Mutating a nanobody against a bacterial glutaredoxin domain protein

The target is a bacterial glutaredoxin domain-containing protein, or possibly one domain of it, with this sequence: MKKVEVYYATYCPYSIKALKMLDEKGIEYKSYAIDDDEDKLREKLGEYYKIEGKVTVPQIIVDNKRIGGYDDIKKLDEEGRFDEIFLG

The starting binder is a nanobody of 115 residues: QVQLQESGGGLVQPGGSLRLSCAASGSTFRDSILGWYRQPPGKQREWVATINAIEVIQYADSVKGRFAISRDNAKNTVYLQMNDLKPEDTAVYYCNAEYRSRDSWGQGTQVTVSS

Predicted starting complex, target first:
């Protein structure tokens, strides 16, 4: 089983879409809302995952490797690669 | 993946404080989700607190405002500061490290809160 983590903001439409997609695909994940400490947690995300420029949400992580945001997992699904990445 | 050893337990009066430490070995500490769990006498082990690799922190309701988890990656150590201790906090406290889907556990340290 792969470990899936999602950093998100409750007000962010793409964050909500990403969580919904993972739910619909039956993926187990840990999710972390950043709303209450947003500036600090975006900074820590960028530092830890070495993200250059603006740190966006959602951030989807599989086995400690950053996959990206909603558009990235949508692209994986369209390419038929979603299960390869998220299921072990 | 990591080897964990707790310390800092002991006997303390109600309202007192203790600081638990958990020293870790191994290269995955910085990337691990770290946690504290406890097993009260005659009860199942229960979750207390976690801190992940980017320091998102979560607490069980029963300890919010009284306990503080922290990590020191330079020392490969996770801490649990326990304040305003109550008799119901009496338990064996266990350190946990989760890396990818693998858990490591310490052997536990006894905390006893009694008059």

The site includes the target's helical residues Lys40, Leu41, Lys44, Leu45, Tyr48 and Tyr49. Its strands contribute Tyr7, Lys30, Tyr32 and Ala33, and a loop supplies Asn64. The nanobody's three binding loops, CDR1, CDR2 and CDR3, all touch the target at the start. Residues are numbered sequentially along each chain, not by an antibody scheme.

All structures and mutation effects here come from computer prediction, not from measurement. Each step mutates the best design so far, called the reference, and is compared with it.

Suppose someone swaps in D103N. Would that be a predicted upgrade for binding? No, more of a wash, and the reference stays. The binder's Asp103, in CDR3, has no lasting contact with the target, and neither does the asparagine. Removing a negative charge here seems to matter little.

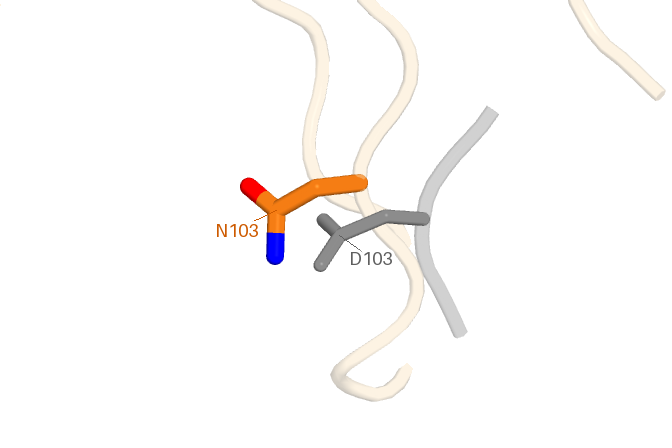
D103N, with no target residue near enough to draw; close-ups show the old side chain in gray, the new one in orange and target residues in blue. Only one of the repeated predictions is pictured each time, with dashes for its possible hydrogen bonds; only those that persist from model to model count as bonds in the text.

Is E98L predicted to be harmful or helpful? Neither, apparently, so it is set aside. Glu98 in the binder's CDR3 forms a salt bridge with the target's Lys30, whereas leucine rests against the target's Lys3. The binder's Ile33 also gains contact with Lys3, and its Asn52 hydrogen bonds to the target's Glu5. These additions may offset the lost charge pair.

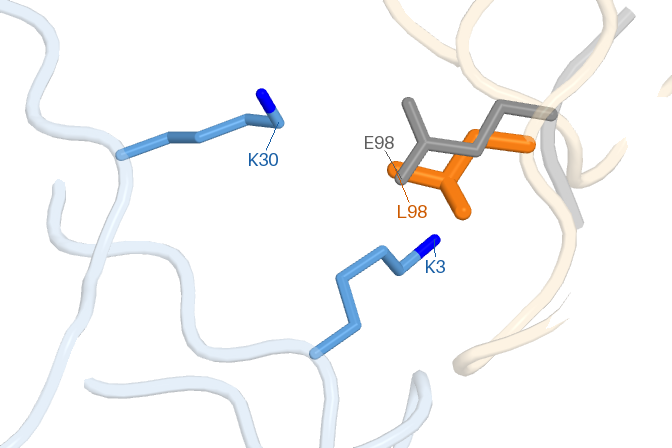
E98L with the target's Lys3 and Lys30.

Is the N52Y variant predicted to bind the target more strongly? No, it appears to bind far more weakly and is discarded. Asn52 in the binder's CDR2 hydrogen bonds to the target's Tyr7 and lies against its Tyr32. With tyrosine there is no reliable model of the complex, so its contacts are unknown. A large ring plausibly cannot fit where the compact amide does.

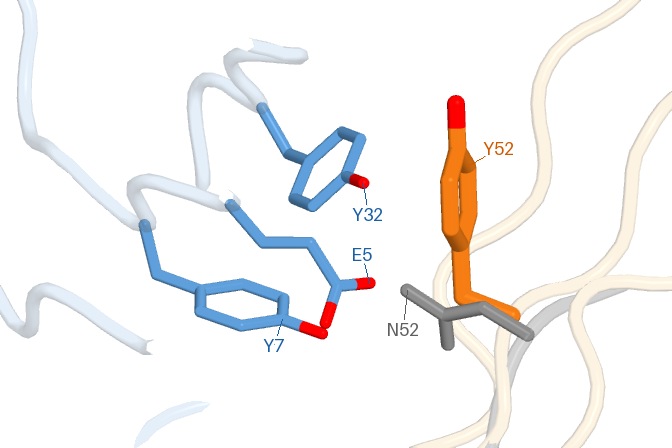
N52Y with the target's Glu5, Tyr7 and Tyr32.

Could I54W boost the binder's predicted affinity? No, it likely reduces binding sharply, and the reference stands. Ile54 in the binder's CDR2 nestles among the target's Tyr7, Leu45 and Tyr48, a hydrophobic patch spanning strand and helix. The tryptophan variant cannot be placed on the target with confidence. Tryptophan is hydrophobic too, so its size and flat shape are the likely trouble.

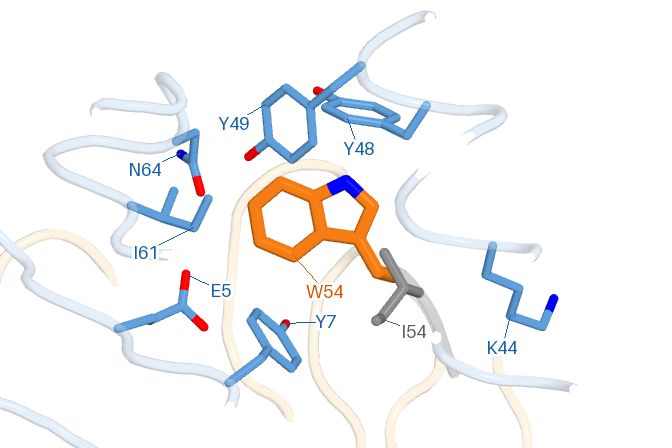
I54W with target residues including Tyr7, Lys44, Tyr48 and Tyr49.

Can the V56F variant out-bind the reference in the prediction? Yes, it can, and it becomes the new reference. Val56 in the binder's CDR2 sits against the target's Tyr32 and Leu41. Phenylalanine keeps those contacts and reaches the target's Ala33 as well. The ring probably covers nonpolar surface that the short valine leaves exposed.

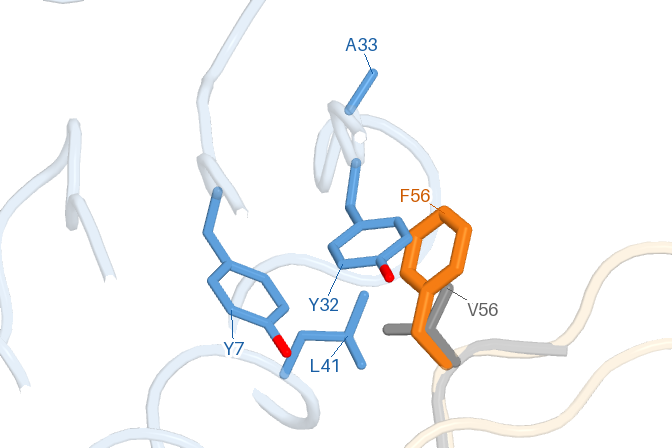
V56F with the target's Tyr7, Tyr32, Ala33 and Leu41.

Does R100G improve predicted binding? No, it is roughly neutral and is not kept. Arg100 in the binder's CDR3 leans on the target's Asp63. Glycine has no side chain, but its backbone hydrogen bonds to the target's Asn64, which the binder's Tyr99 now touches too. The binder's Glu55 loses its packing against the target's Lys44. On balance, the arginine looks dispensable.

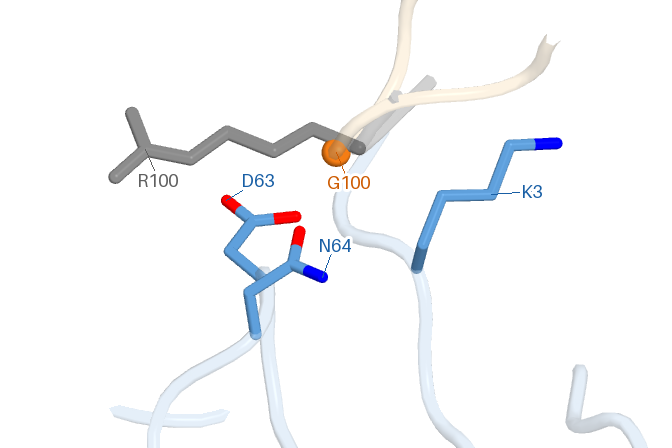
R100G with the target's Lys3, Asp63 and Asn64.

Suppose D31S goes in. Would the model call that an upgrade? No, a downgrade, so aspartate stays. Asp31 in the binder's CDR1 hydrogen bonds to the target's Tyr48 and, through its backbone, to the target's Asn64. Serine keeps only the Tyr48 bond. The lost link may contribute, or the charged carboxylate may be a better partner for the tyrosine hydroxyl than serine is.

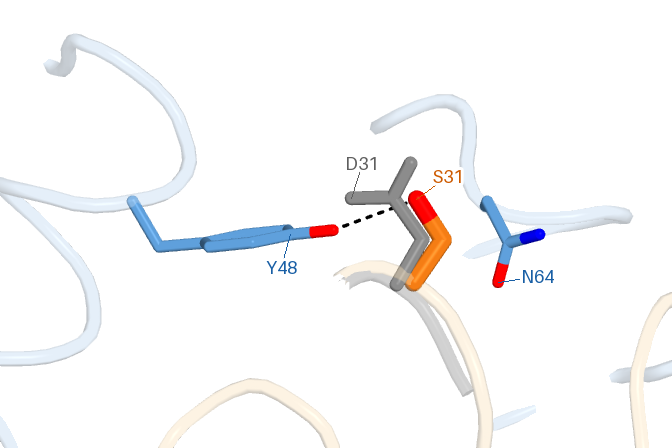
D31S with the target's Tyr48 and Asn64.

Is F56W harmful or helpful to modelled binding? Neither, apparently, and phenylalanine remains. Tryptophan still covers the target's Tyr32 and Leu41, and trades packing on its Ala33 for a hydrogen bond to that residue's backbone. Contact with the target's Lys44 shifts from the binder's Glu55 to its Ile54, while the binder's Arg100 and Ser101 let go of the target's Asp63 and Met1. Position 56 seems to have room for either ring.

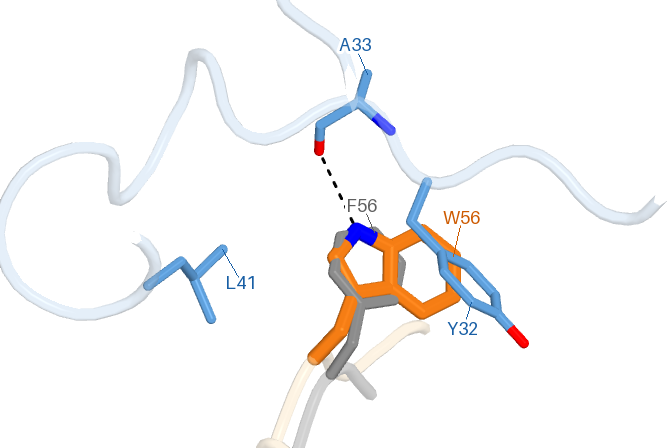
F56W with the target's Tyr32, Ala33 and Leu41.

Is the R100Y variant predicted to bind more strongly? No, it appears to bind more weakly and is dropped. Where arginine leans on the target's Asp63, tyrosine hydrogen bonds to that residue's backbone, and both bonds to and lies against the target's Asn64. The binder's Ile54 gains the target's Lys44, but its Asp31, Ile33 and Phe56 lose their respective contacts with Asn64, Lys30 and Ala33. Since glycine is tolerated, the cost probably comes from accommodating the ring, not from losing arginine.

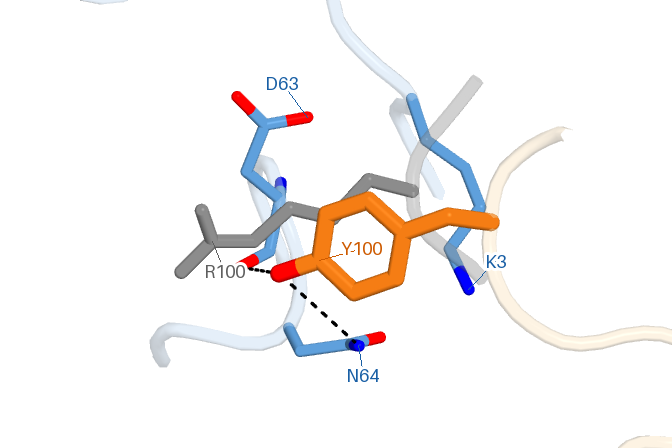
R100Y with the target's Lys3, Asp63 and Asn64.

Could E98D raise the computed affinity? No, it likely lowers it, so glutamate is retained. Aspartate has the same charge but is one carbon shorter, and it only grazes the target's Lys3 and Lys30, with no salt bridge. The binder's Ser101 also loses its hydrogen bond to the backbone of the target's Met1. Leucine gives up the bridge without penalty, so the problem may be that aspartate offers no packing in exchange.

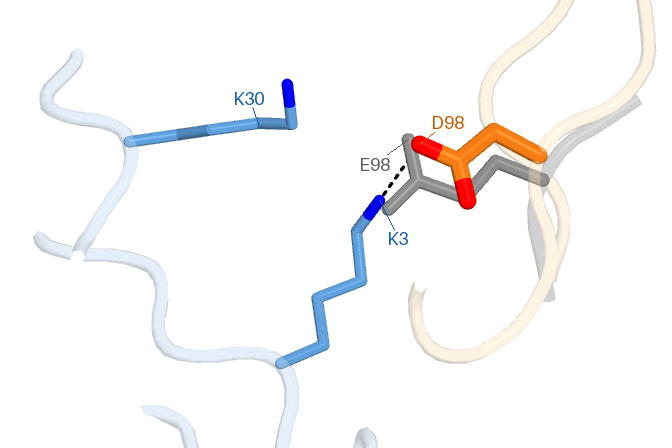
E98D with the target's Lys3 and Lys30.

Can the I33E variant out-bind the reference in the model? No, it ties, and the reference is unchanged. Ile33 in the binder's CDR1 rests on the target's Lys30. Glutamate forms a salt bridge with that lysine and a hydrogen bond to the target's Tyr32. The binder's Glu98 gains a bridge to the target's Lys3, while its Ser101 loses the bond to Met1. The new polar contacts may only repay the cost of shedding water.

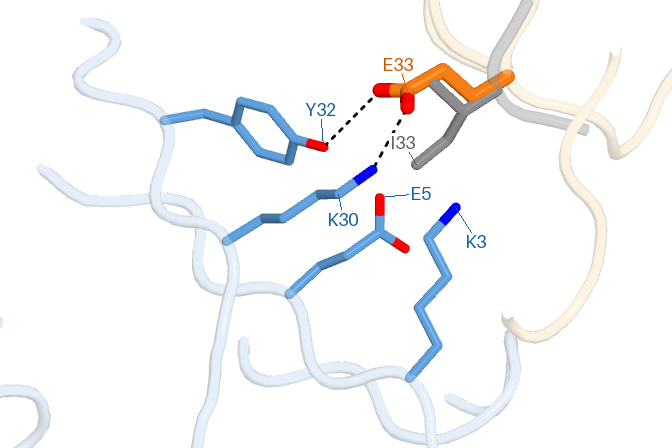
I33E with the target's Lys3, Glu5, Lys30 and Tyr32.

Do R30L, I33H and I54A together improve predicted binding? No, they make it much worse, and none is kept. Beforehand, the binder's Arg30, in CDR1, only brushes the target's Tyr48, its Ile33 rests on Lys30, and its Ile54 sits among Tyr7, Leu45 and Tyr48. Afterward, no dependable binding arrangement emerges. Alanine would leave that hydrophobic patch underfilled, which makes it a suspect, but the three effects cannot be separated.

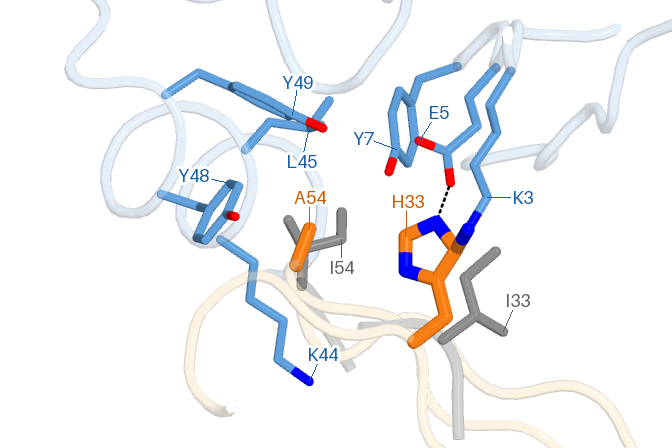
I54A and I33H with target residues including Lys3, Tyr7, Leu45 and Tyr48.

Suppose someone swaps in A53V. Is an upgrade predicted? Yes, an upgrade, and it joins V56F in the reference. Both alanine and valine at this CDR2 position touch the target's Tyr48, but valine offers the ring more nonpolar surface, which may explain the gain. The binder's Ile54 also picks up the target's Lys44. The binder's Asp31, Ile33 and Phe56 lose their contacts with the target's Asn64, Lys30 and Ala33. The same losses accompany R100Y, so they alone are unlikely to explain that setback, and the Asn64 bond is a doubtful explanation for D31S.

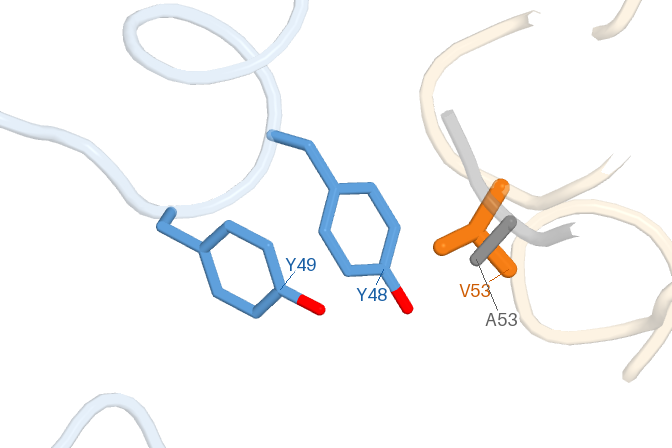
A53V with the target's Tyr48 and Tyr49.

Is E55L expected to be harmful or helpful? Harmful, apparently, and it is rejected. Glu55 in the binder's CDR2 forms salt bridges with the target's Lys40 and Lys44 and lies along the latter. Leucine keeps only the packing, and although the binder's Glu98 regains its bridge to the target's Lys30, that does not compensate. This positive stretch of helix seems to favor an acidic partner.

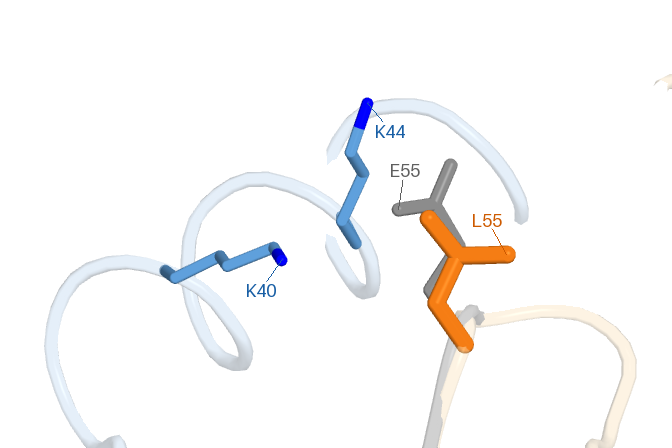
E55L with the target's Lys40 and Lys44.

Is the variant with I33K, I57L and D103H predicted to bind more strongly? Yes, it appears to, and all three mutations enter the reference. None of the replaced residues has a persistent target contact at this point, nor do the binder's new Leu57 in CDR2 and His103 in CDR3. Its Lys33 comes close to the target's Lys30, where like charges would ordinarily repel. The contacts do not explain the gain, and no single mutation can be credited.

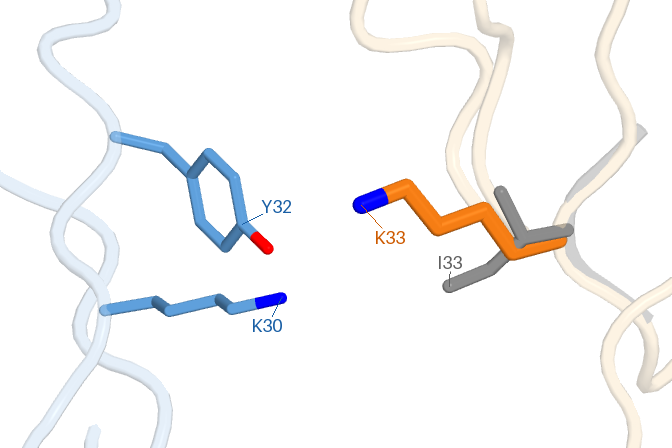
I33K with the target's Lys30 and Tyr32.

Could I54F boost predicted affinity? No, it likely reduces binding greatly, so isoleucine stays. Phenylalanine touches the same target residues: Tyr7, Lys44, Leu45, Tyr48 and Tyr49. Its neighbors change, however. The binder's Asp31 now merely rests on Tyr48 without a hydrogen bond, and its Glu55 loses the bridge to Lys40. Its Phe56 gains Tyr7, and its Lys33 nears the target's Lys3 in place of Lys30. The ring may push the binder out of its best position, which would also fit the tryptophan result.

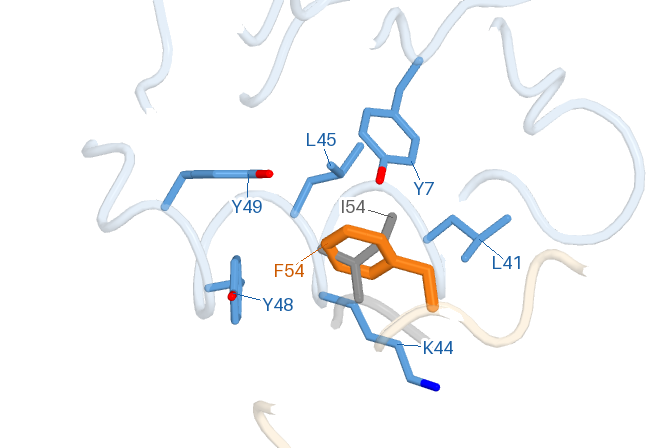
I54F with the target's Tyr7, Leu41, Lys44, Leu45, Tyr48 and Tyr49.

Can a variant with V53A, F56V and R100G out-bind the reference in the prediction? No, it falls far short and is set aside. The binder's Ala53 still touches the target's Tyr48, and its Val56 meets Tyr32, Leu41 and now Tyr7, but not Ala33. Glycine gives up the arginine's faint contact with the target's Asn64. Undoing two earlier gains is the probable cause, since R100G alone is neutral in an earlier reference, but this step cannot apportion the loss.

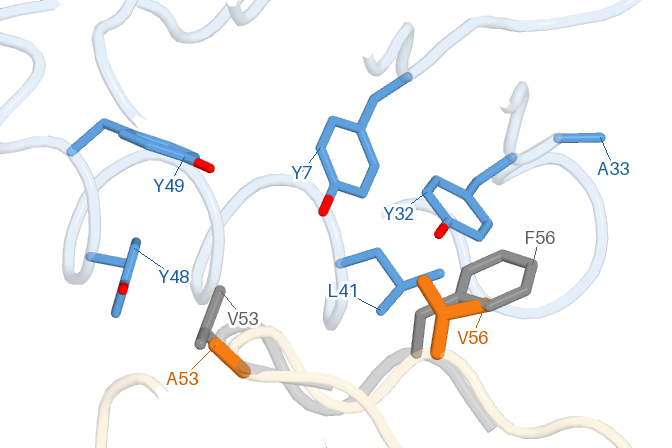
F56V and V53A with the target's Tyr7, Tyr32, Ala33, Leu41, Tyr48 and Tyr49.

The best design overall carries I33K, A53V, V56F, I57L and D103H. It has a confidently modelled interface and is predicted to bind far better than the starting nanobody. Its sequence is: QVQLQESGGGLVQPGGSLRLSCAASGSTFRDSKLGWYRQPPGKQREWVATINVIEFLQYADSVKGRFAISRDNAKNTVYLQMNDLKPEDTAVYYCNAEYRSRHSWGQGTQVTVSS

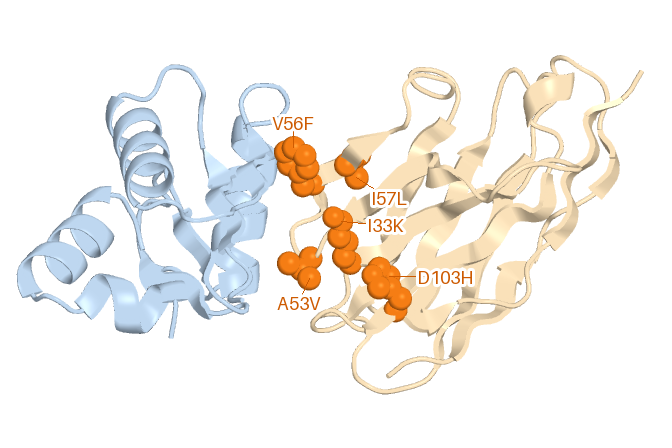
The final complex, with the target in pale blue, the binder in pale orange and side chains that differ from the start as orange spheres.

The predictions favor an interface carried by the binder's CDR2. They favor a compact asparagine at 52 to hydrogen bond with the target's Tyr7, valine over alanine at 53 against its Tyr48, and a branched isoleucine at 54 among its Tyr7, Lys44, Leu45, Tyr48 and Tyr49. Position 55 does best with glutamate facing the target's Lys40 and Lys44, and 56 with an aromatic ring over its Tyr32, Ala33 and Leu41. In CDR1, aspartate is preferred to serine at 31, beside the target's Tyr48.

The predictions argue against tyrosine at binder positions 52 and 100, aromatic rings at 54, a hydrophobic replacement for the acid at 55, and shortening Glu98 to aspartate. Added charge pairing with the target's Lys30 brings no evident reward. What this target appears to favor is closely fitted nonpolar packing, flanked by hydrogen bonds to its tyrosines and an acid facing its helical lysines.